# Fitting a minibinder to the DNA-binding protein Dps

The target is the non-specific DNA-binding protein Dps: MQVVKALEQILADSYALYFKTQNYHWNVEGAEFRSLHLLFEGQYEDLAESLDELAERIRSLNAKVPALSDLIKLASIDEANLNATANEMLKSLTKDQDIIRDTLYKGLKVAQAEGDEGTADMIIGRIKVHEKNRWMLKSSIL

The starting binder, a helical design of 78 residues, is: SREEEDLAILEEAEENKKELIEYLKANEFDKAFREQFIKILQNVKRLVEEKFKNSVHVELVKEVIRLIDKAIEILRSQ

The predicted pose of the binder on its target:
Amino acid sequence: MQVVKALEQILADSYALYFKTQNYHWNVEGAEFRSLHLLFEGQYEDLAESLDELAERIRSLNAKVPALSDLIKLASIDEANLNATANEMLKSLTKDQDIIRDTLYKGLKVAQAEGDEGTADMIIGRIKVHEKNRWMLKSSIL
Amino acid sequence: SREEEDLAILEEAEENKKELIEYLKANEFDKAFREQFIKILQNVKRLVEEKFKNSVHVELVKEVIRLIDKAIEILRSQ
Repeated sequence: MQVVKALEQILADSYALYFKTQNYHWNVEGAEFRSLHLLFEGQYEDLAESLDELAERIRSLNAKVPALSDLIKLASIDEANLNATANEMLKSLTKDQDIIRDTLYKGLKVAQAEGDEGTADMIIGRIKVHEKNRWMLKSSIL
Repeated sequence: SREEEDLAILEEAEENKKELIEYLKANEFDKAFREQFIKILQNVKRLVEEKFKNSVHVELVKEVIRLIDKAIEILRSQ
């Protein structure tokens, strides 16, 4: 099913973004670190919840969830830069919200074309979250 | 130079905050989101004030701060 492939791509990007956001939560420094620490935590905690929901949807469509190495190969999110400043972290994560939003829109079209309203509704919900996340990240850039 | 770098930062900040204002005008948000976003904006305002308190770009710093205050006002008015 094309919708399963779309969900696999979304899961891969969500997993990559989850870990990258958590990595930046661990590593962020500077005058902004307390507020950014909490912002990154809220965002990766939401992503962690979404990973389970995406995986359960794939299973409900009678497919196996790909293993970690396959998800890593699929992901279009750049890895964390361990030398990034707080502003560089914010700019990178803002770009990542745009990438995952584009992945979600591609998946939405597939779900709608296959008449899968449950998957379409889930994807629309994720688009709204990532649009809000993008603006919170972008607004924190000096 | 440092003045050129500060100018680039401040010009980008001005544009980002203008775009944010348009986004906020076009949408309504729940209380939890508004409170979190206001806190972020208050922190950024404080950092702009501290980082650029001696900047030669006085009018641009003032405009960035005004735009941040406007964004906060929009969120509070919802």

The site centers on the target's C-terminal helix, including E131, K132, W135, M136, K138, S139 and S140, and the I141–L142 tail beyond it. Target E32, S35, L39 and N87 lie nearby. The binder faces this surface mainly with helices 1 and 2.

All structures and binding outcomes here are model predictions, and experiments might show otherwise. Each variant is built on and compared with the baseline, the best design so far.

## 1. L47R

Binder L47, on helix 2, rests against target E32 and L142. Carrying L47R, the design is probably a stronger binder, and it becomes the baseline. Arginine keeps that packing and hydrogen-bonds to the backbone of target S140. Its long stem plausibly stands in for leucine, while its positive tip suits the acidic neighbor.

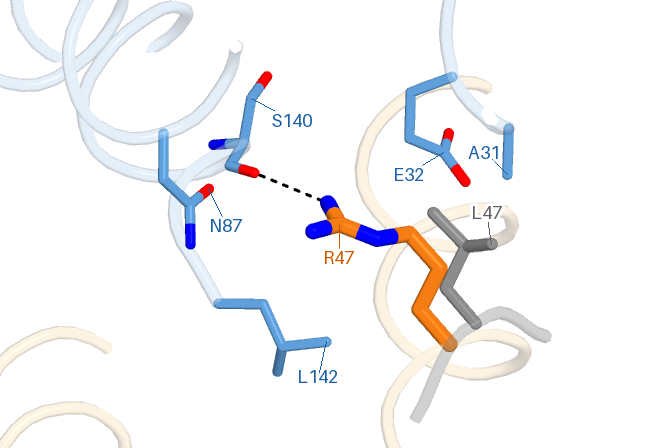
L47R near target E32, S140 and L142, with the old side chain gray, the new one orange and target residues blue. Dashes in these pictures mark polar contacts in a single prediction; the text goes by what most predictions agree on, which may be fewer bonds.

## 2. I40Q

Binder I40, on helix 2, packs against target L39, M136 and S140. With I40Q, predicted binding persists essentially unchanged, so isoleucine stays. Glutamine hydrogen-bonds to target S139, S140 and the M136 backbone, but the L39 contact goes. The polar gains may merely repay lost packing and the cost of shedding water.

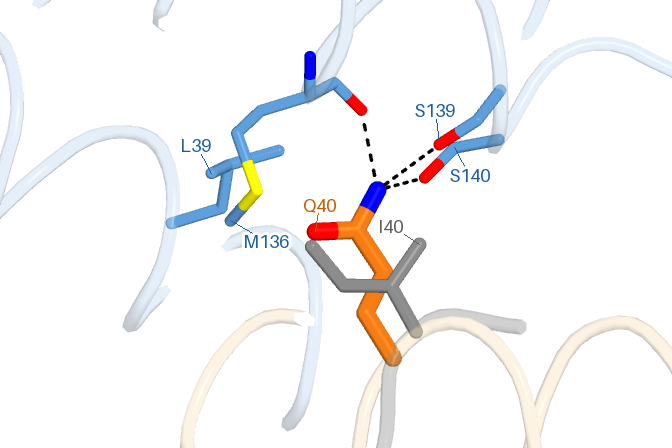
I40Q with target L39, M136, S139 and S140.

## 3. K17E, L20F and V48M

Binder K17 grazes target S139 and I141, L20 lies against W135, and V48 against L142. The predicted verdict on K17E, L20F and V48M is greatly reduced binding, and the set is dropped. E17 finds no steady partner, while F20 and M48 keep the old ones. Crowding by the larger side chains is possible, but no substitution can be singled out.

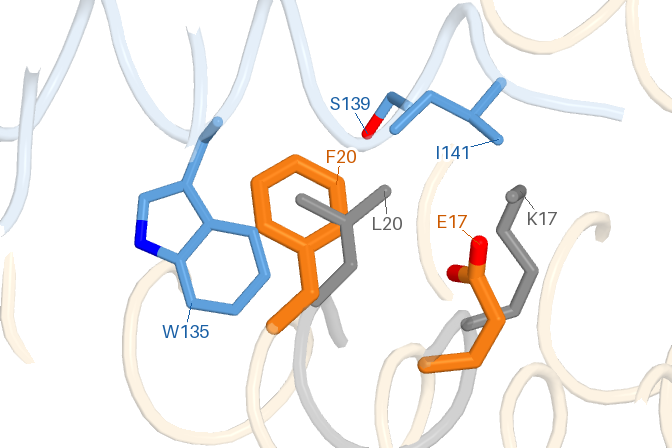
L20F and K17E with target W135, S139 and I141.

## 4. R47E

Binder R47 touches target E32 and L142 and bonds to the S140 backbone. Relative to the baseline, R47E sharply weakens the modelled association, so arginine stays. Glutamate still packs there, but loses the hydrogen bond and brings negative charge close to E32. Repulsion would fit the order here: positive first, neutral next, negative last.

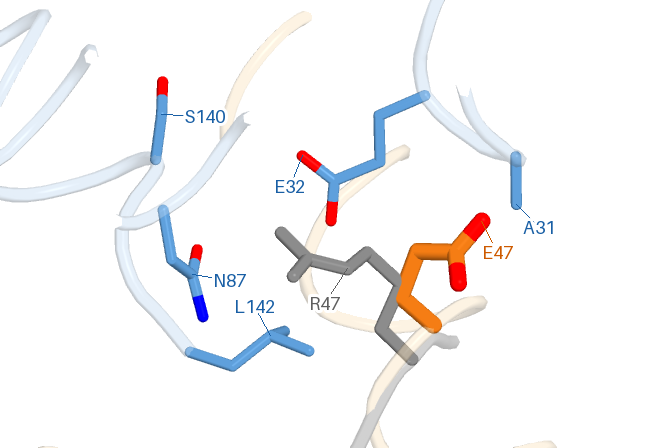
R47E beside target E32, S140 and L142.

## 5. L41Y

Binder L41, on helix 2, only brushes target S139. Carrying L41Y, the design is probably a far weaker binder and is set aside. Tyrosine packs against and hydrogen-bonds to S139, and other new contacts appear, but binder F29, Q36 and F37 lose their respective contacts with target K132, M136 and W135. The ring seems to shift the binder off its hydrophobic seat.

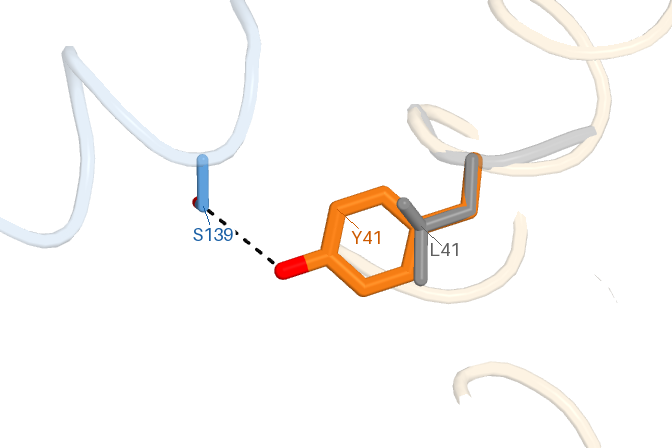
L41Y near target S139, with the old binder laid onto the new pose.

## 6. E19R, L41Y and F52I

Binder E19 leans on target W135, while L41 and F52 skim S139 and L142. With E19R, L41Y and F52I, predicted binding deteriorates greatly, and none is kept. The binder has no reliable placement, so its contacts cannot be read. L41Y, already costly alone, is the natural suspect, though the others may contribute.

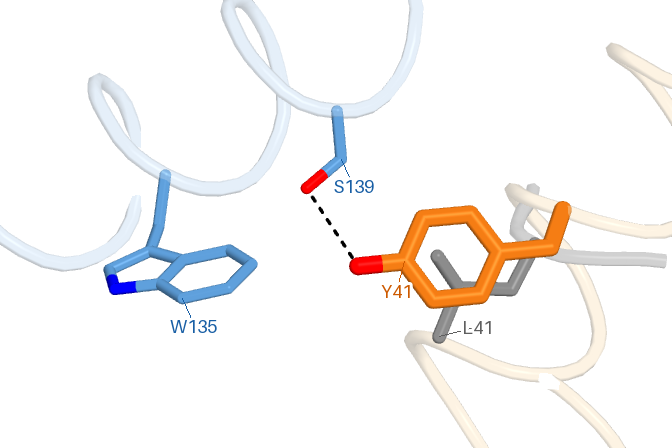
L41Y with target W135 and S139.

## 7. Y23W

Binder Y23, on helix 1, packs against target W135. The predicted verdict on Y23W is improved binding, making this the baseline. Tryptophan keeps W135 and also reaches target E131 and K132. The broader ring likely helps by covering the nonpolar stems of those charged side chains.

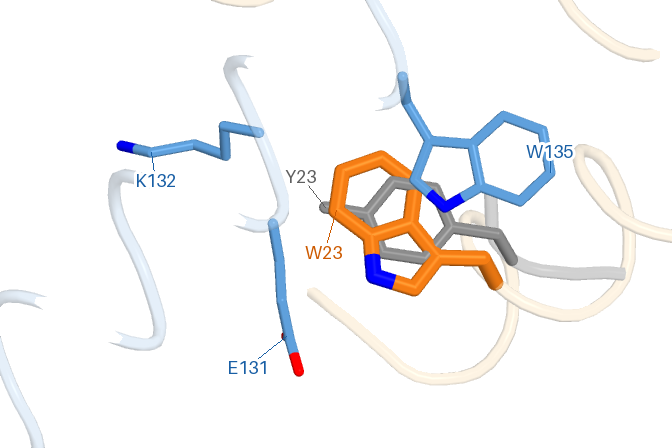
Y23W with target E131, K132 and W135.

## 8. F37L

Binder F37, on helix 2, sits against target W135, M136 and S139. F37L weakens the modelled association, so phenylalanine stays. Leucine retains only M136, and binder W23 slips off target E131. A salt bridge from binder E19 to target K138 appears, but apparently cannot compensate for an underfilled center.

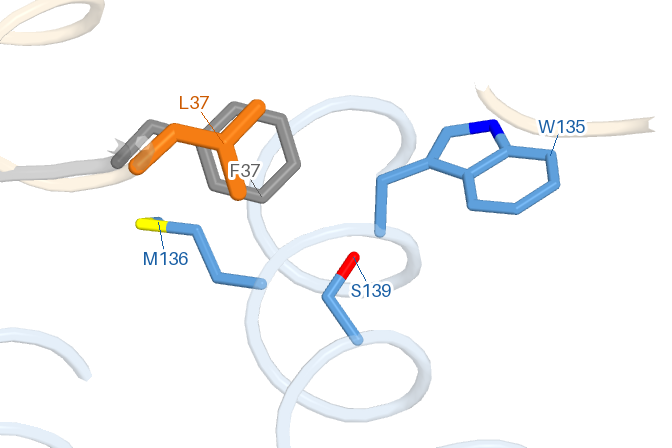
F37L with target W135, M136 and S139.

## 9. E19Y

Binder E19, on helix 1, lies against target W135. Carrying E19Y, the design is probably a weaker binder, and glutamate is retained. Tyrosine touches the same residue, so the contacts offer no clear explanation. Losing the negative charge near target K138, a salt-bridge partner in some models, may matter.

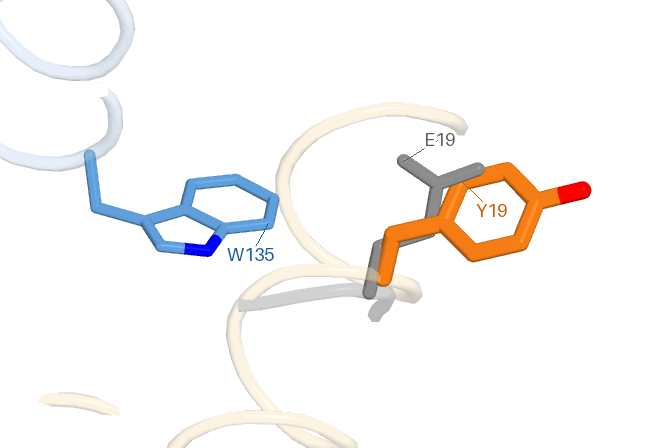
E19Y beside target W135.

## 10. I38T

Binder I38, on helix 2, has no steady contact with Dps. With I38T, predicted binding holds about level, and the baseline stands. Threonine makes no lasting contact either, which probably explains the indifference.

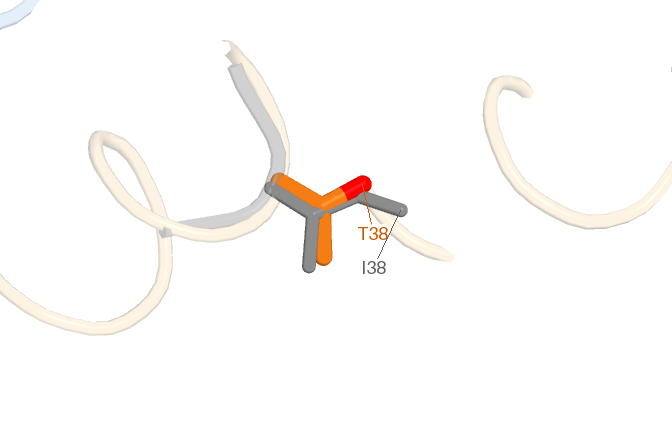
I38T, with no target residue close enough to draw.

## 11. R2Q

Binder R2, at the start of helix 1, has no regular target partner. The predicted verdict on R2Q is essentially unchanged binding, and it is not adopted. Glutamine also stays clear of Dps, so charge here seems unimportant.

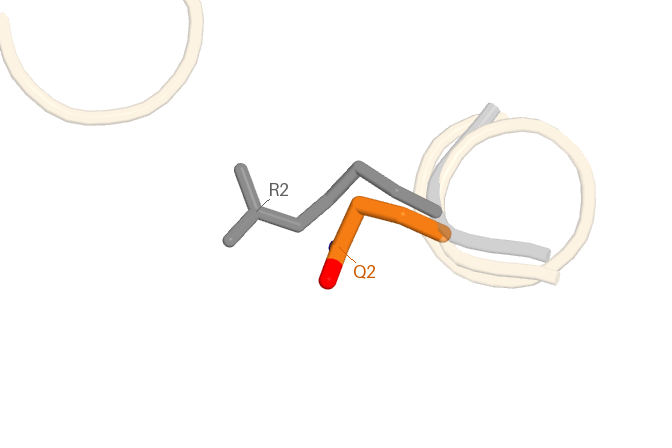
R2Q, with no target residue near enough to show.

## 12. N16H, W23Y and V58P

Binder N16 touches target K138, W23 spans E131, K132 and W135, and V58 lies off the interface. Together, N16H, W23Y and V58P greatly weaken the modelled association and are discarded. Histidine adds contacts with target W135 and S139, but tyrosine gives up E131 and K132. That reverses an earlier gain, and proline may also disturb helix 3, though their shares cannot be separated.

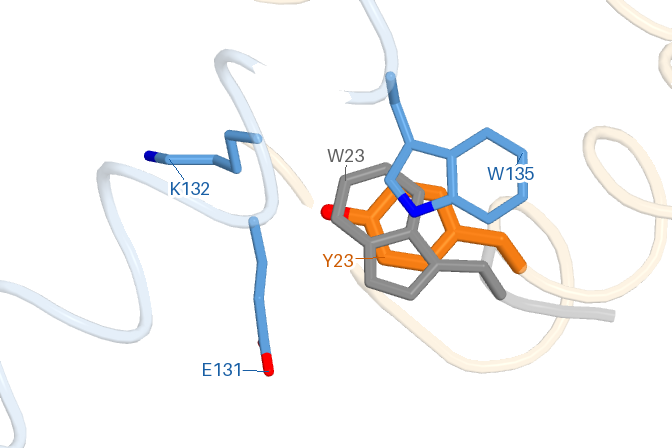
W23Y with target E131, K132 and W135.

## 13. N43T, V48P and K51Y

On helix 2, binder N43 hydrogen-bonds to target E32, V48 grazes L142, and K51 packs against it. Carrying N43T, V48P and K51Y, the design is probably a much weaker binder, so the baseline stands. The hydrogen bond disappears and Y51 loses hold of L142, although P48 packs there. Proline lacks the amide hydrogen a helix needs, so distortion may compound these losses.

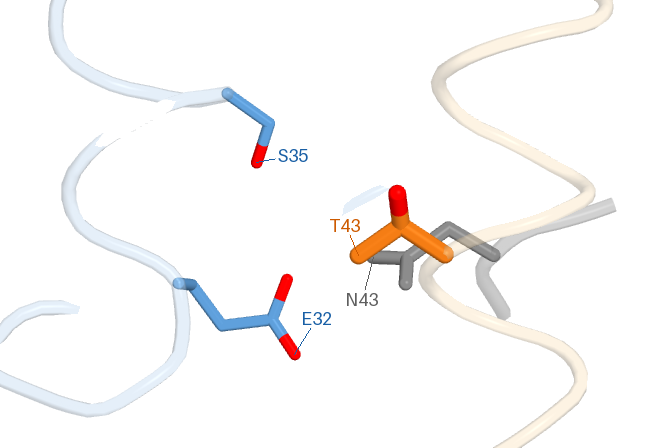
N43T beside target E32 and S35.

## 14. I40V

In this baseline, binder I40 contacts target M136 and S139. With I40V, predicted binding is little changed, and isoleucine remains. Valine only skims target L39, M136 and S140, while peripheral contacts reshuffle. Taken with the glutamine variant, this suggests a tolerant position.

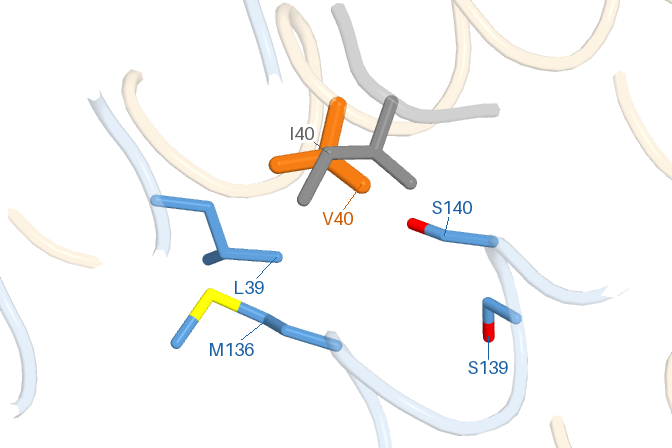
I40V with target L39, M136, S139 and S140.

## 15. I9T, A13V and K17R

On helix 1, binder I9 and A13 brush target L142, and K17 brushes I141. The predicted verdict on I9T, A13V and K17R is improved binding, and all three enter the baseline. R17 packs against target S139 and hydrogen-bonds to its backbone, T9 and V13 touch the tail lightly, and binder V48 settles against L142. The fit around the tail may be better, but the credit belongs to the set.

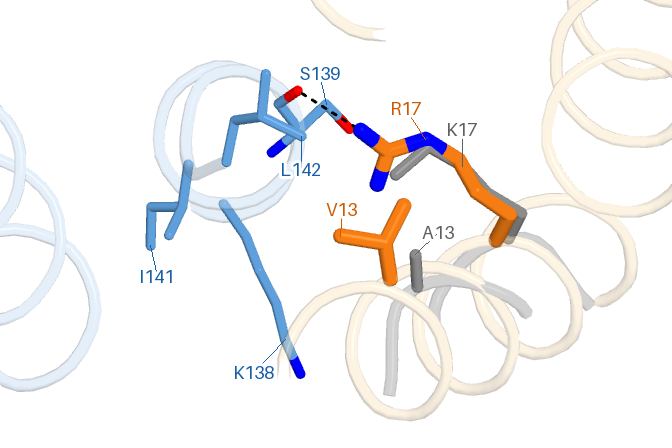
K17R and A13V with target K138, S139, I141 and L142.

## 16. F33W

Binder F33, on helix 2, covers target K132 and M136. F33W leaves the modelled association much as it was, so phenylalanine stays. Tryptophan meets the same partners, suggesting that either ring covers this patch adequately.

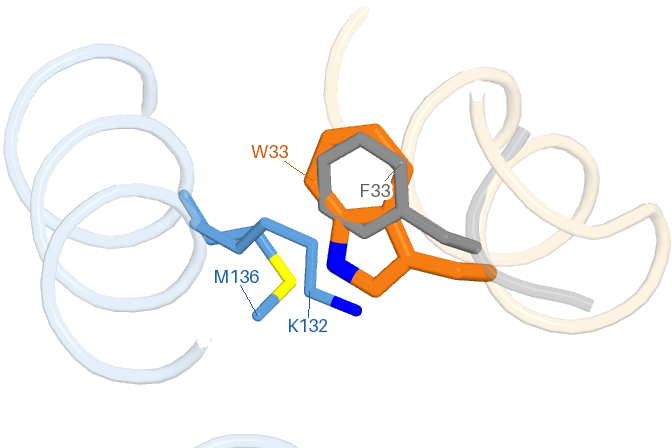
F33W beside target K132 and M136.

## 17. F33K

The starting point is again binder F33, against target K132 and M136. Carrying F33K, the design is probably a weaker binder and is not kept. Lysine leaves K132 and scarcely reaches M136, though other binder residues pick up contacts with both. A flexible positive chain is likely a poor replacement for a ring beside methionine and another lysine.

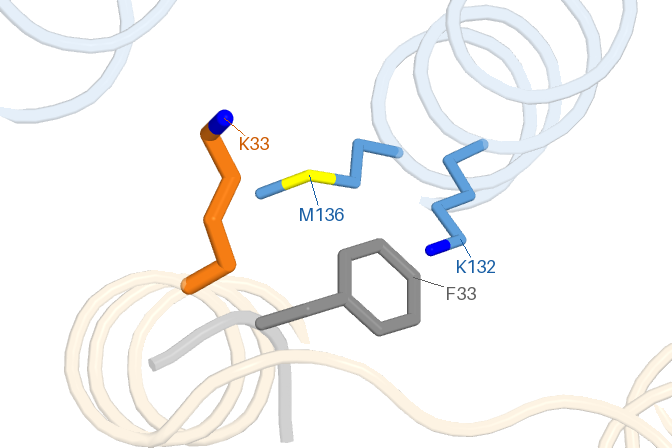
F33K beside target K132 and M136.

## 18. W23Y, N43D and I74V

Binder W23 spans target E131, K132 and W135, N43 bonds to E32, and I74 has no steady target contact. With W23Y, N43D and I74V, predicted binding deteriorates, and the set is dropped. Tyrosine again holds only W135, while aspartate, unable to donate a side-chain hydrogen bond when charged, loses E32. Either loss could contribute.

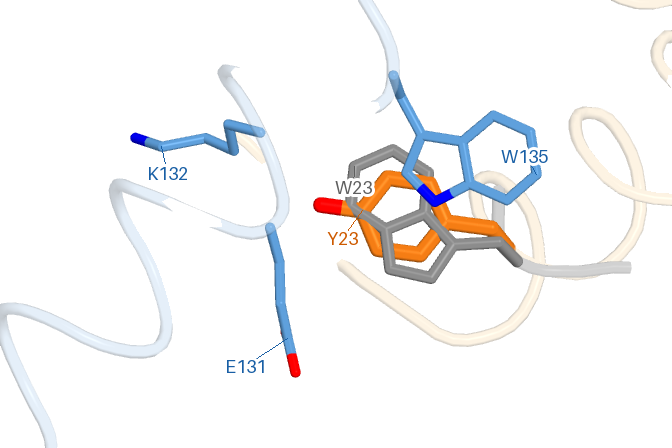
W23Y with target E131, K132 and W135.

## 19. R17L

Binder R17 packs against target S139 and bonds to its backbone. The predicted verdict on R17L is roughly unchanged binding, so arginine remains. Leucine makes no steady target contact, which suggests the hydrogen bond is dispensable and cautions against crediting it for variant 15.

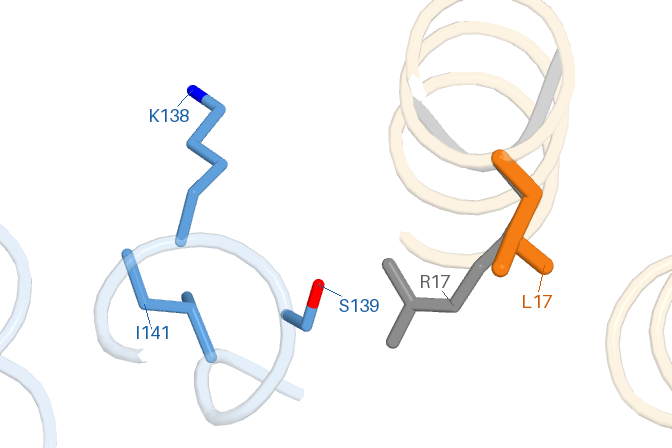
R17L with target K138, S139 and I141.

## The resulting design

The best design is variant 15, carrying I9T, A13V, K17R, Y23W and L47R: SREEEDLATLEEVEENRKELIEWLKANEFDKAFREQFIKILQNVKRRVEEKFKNSVHVELVKEVIRLIDKAIEILRSQ

It is predicted to bind far better than the starting design, with a confidently modelled interface.

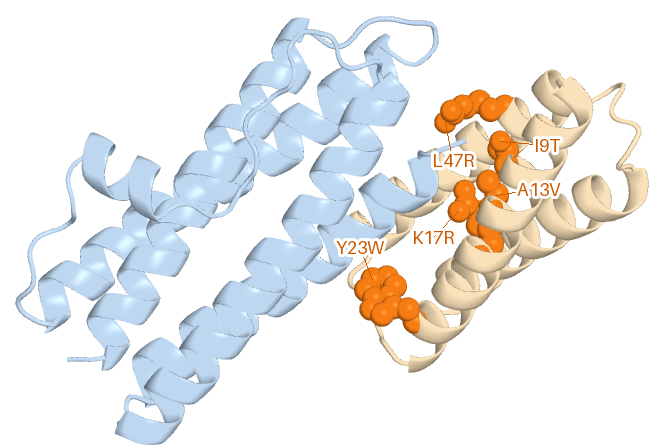
The final complex, with the target pale blue, the binder pale orange and side chains that differ from the start as orange spheres.

## What this target wants

The predictions favor an aromatic cover over target K132, W135 and M136. On the binder, that means tryptophan at 23, phenylalanine at 37 and either ring at 33, with L20 and F29 alongside. Near target E32 they favor arginine at binder position 47, which also reaches the S140 backbone and L142. Binder N43 bonds to E32, and V48 and K51 rest on L142, though none was changed alone. Binder position 19 does better with glutamate than tyrosine, while 2, 17, 38 and 40 tolerate the single substitutions tried.

The models argue against negative charge at binder position 47, tyrosine at 41, leucine at 37, lysine at 33 and, less certainly, proline within the helices. New hydrogen bonds appear to be worth little when they come at the expense of the central packing.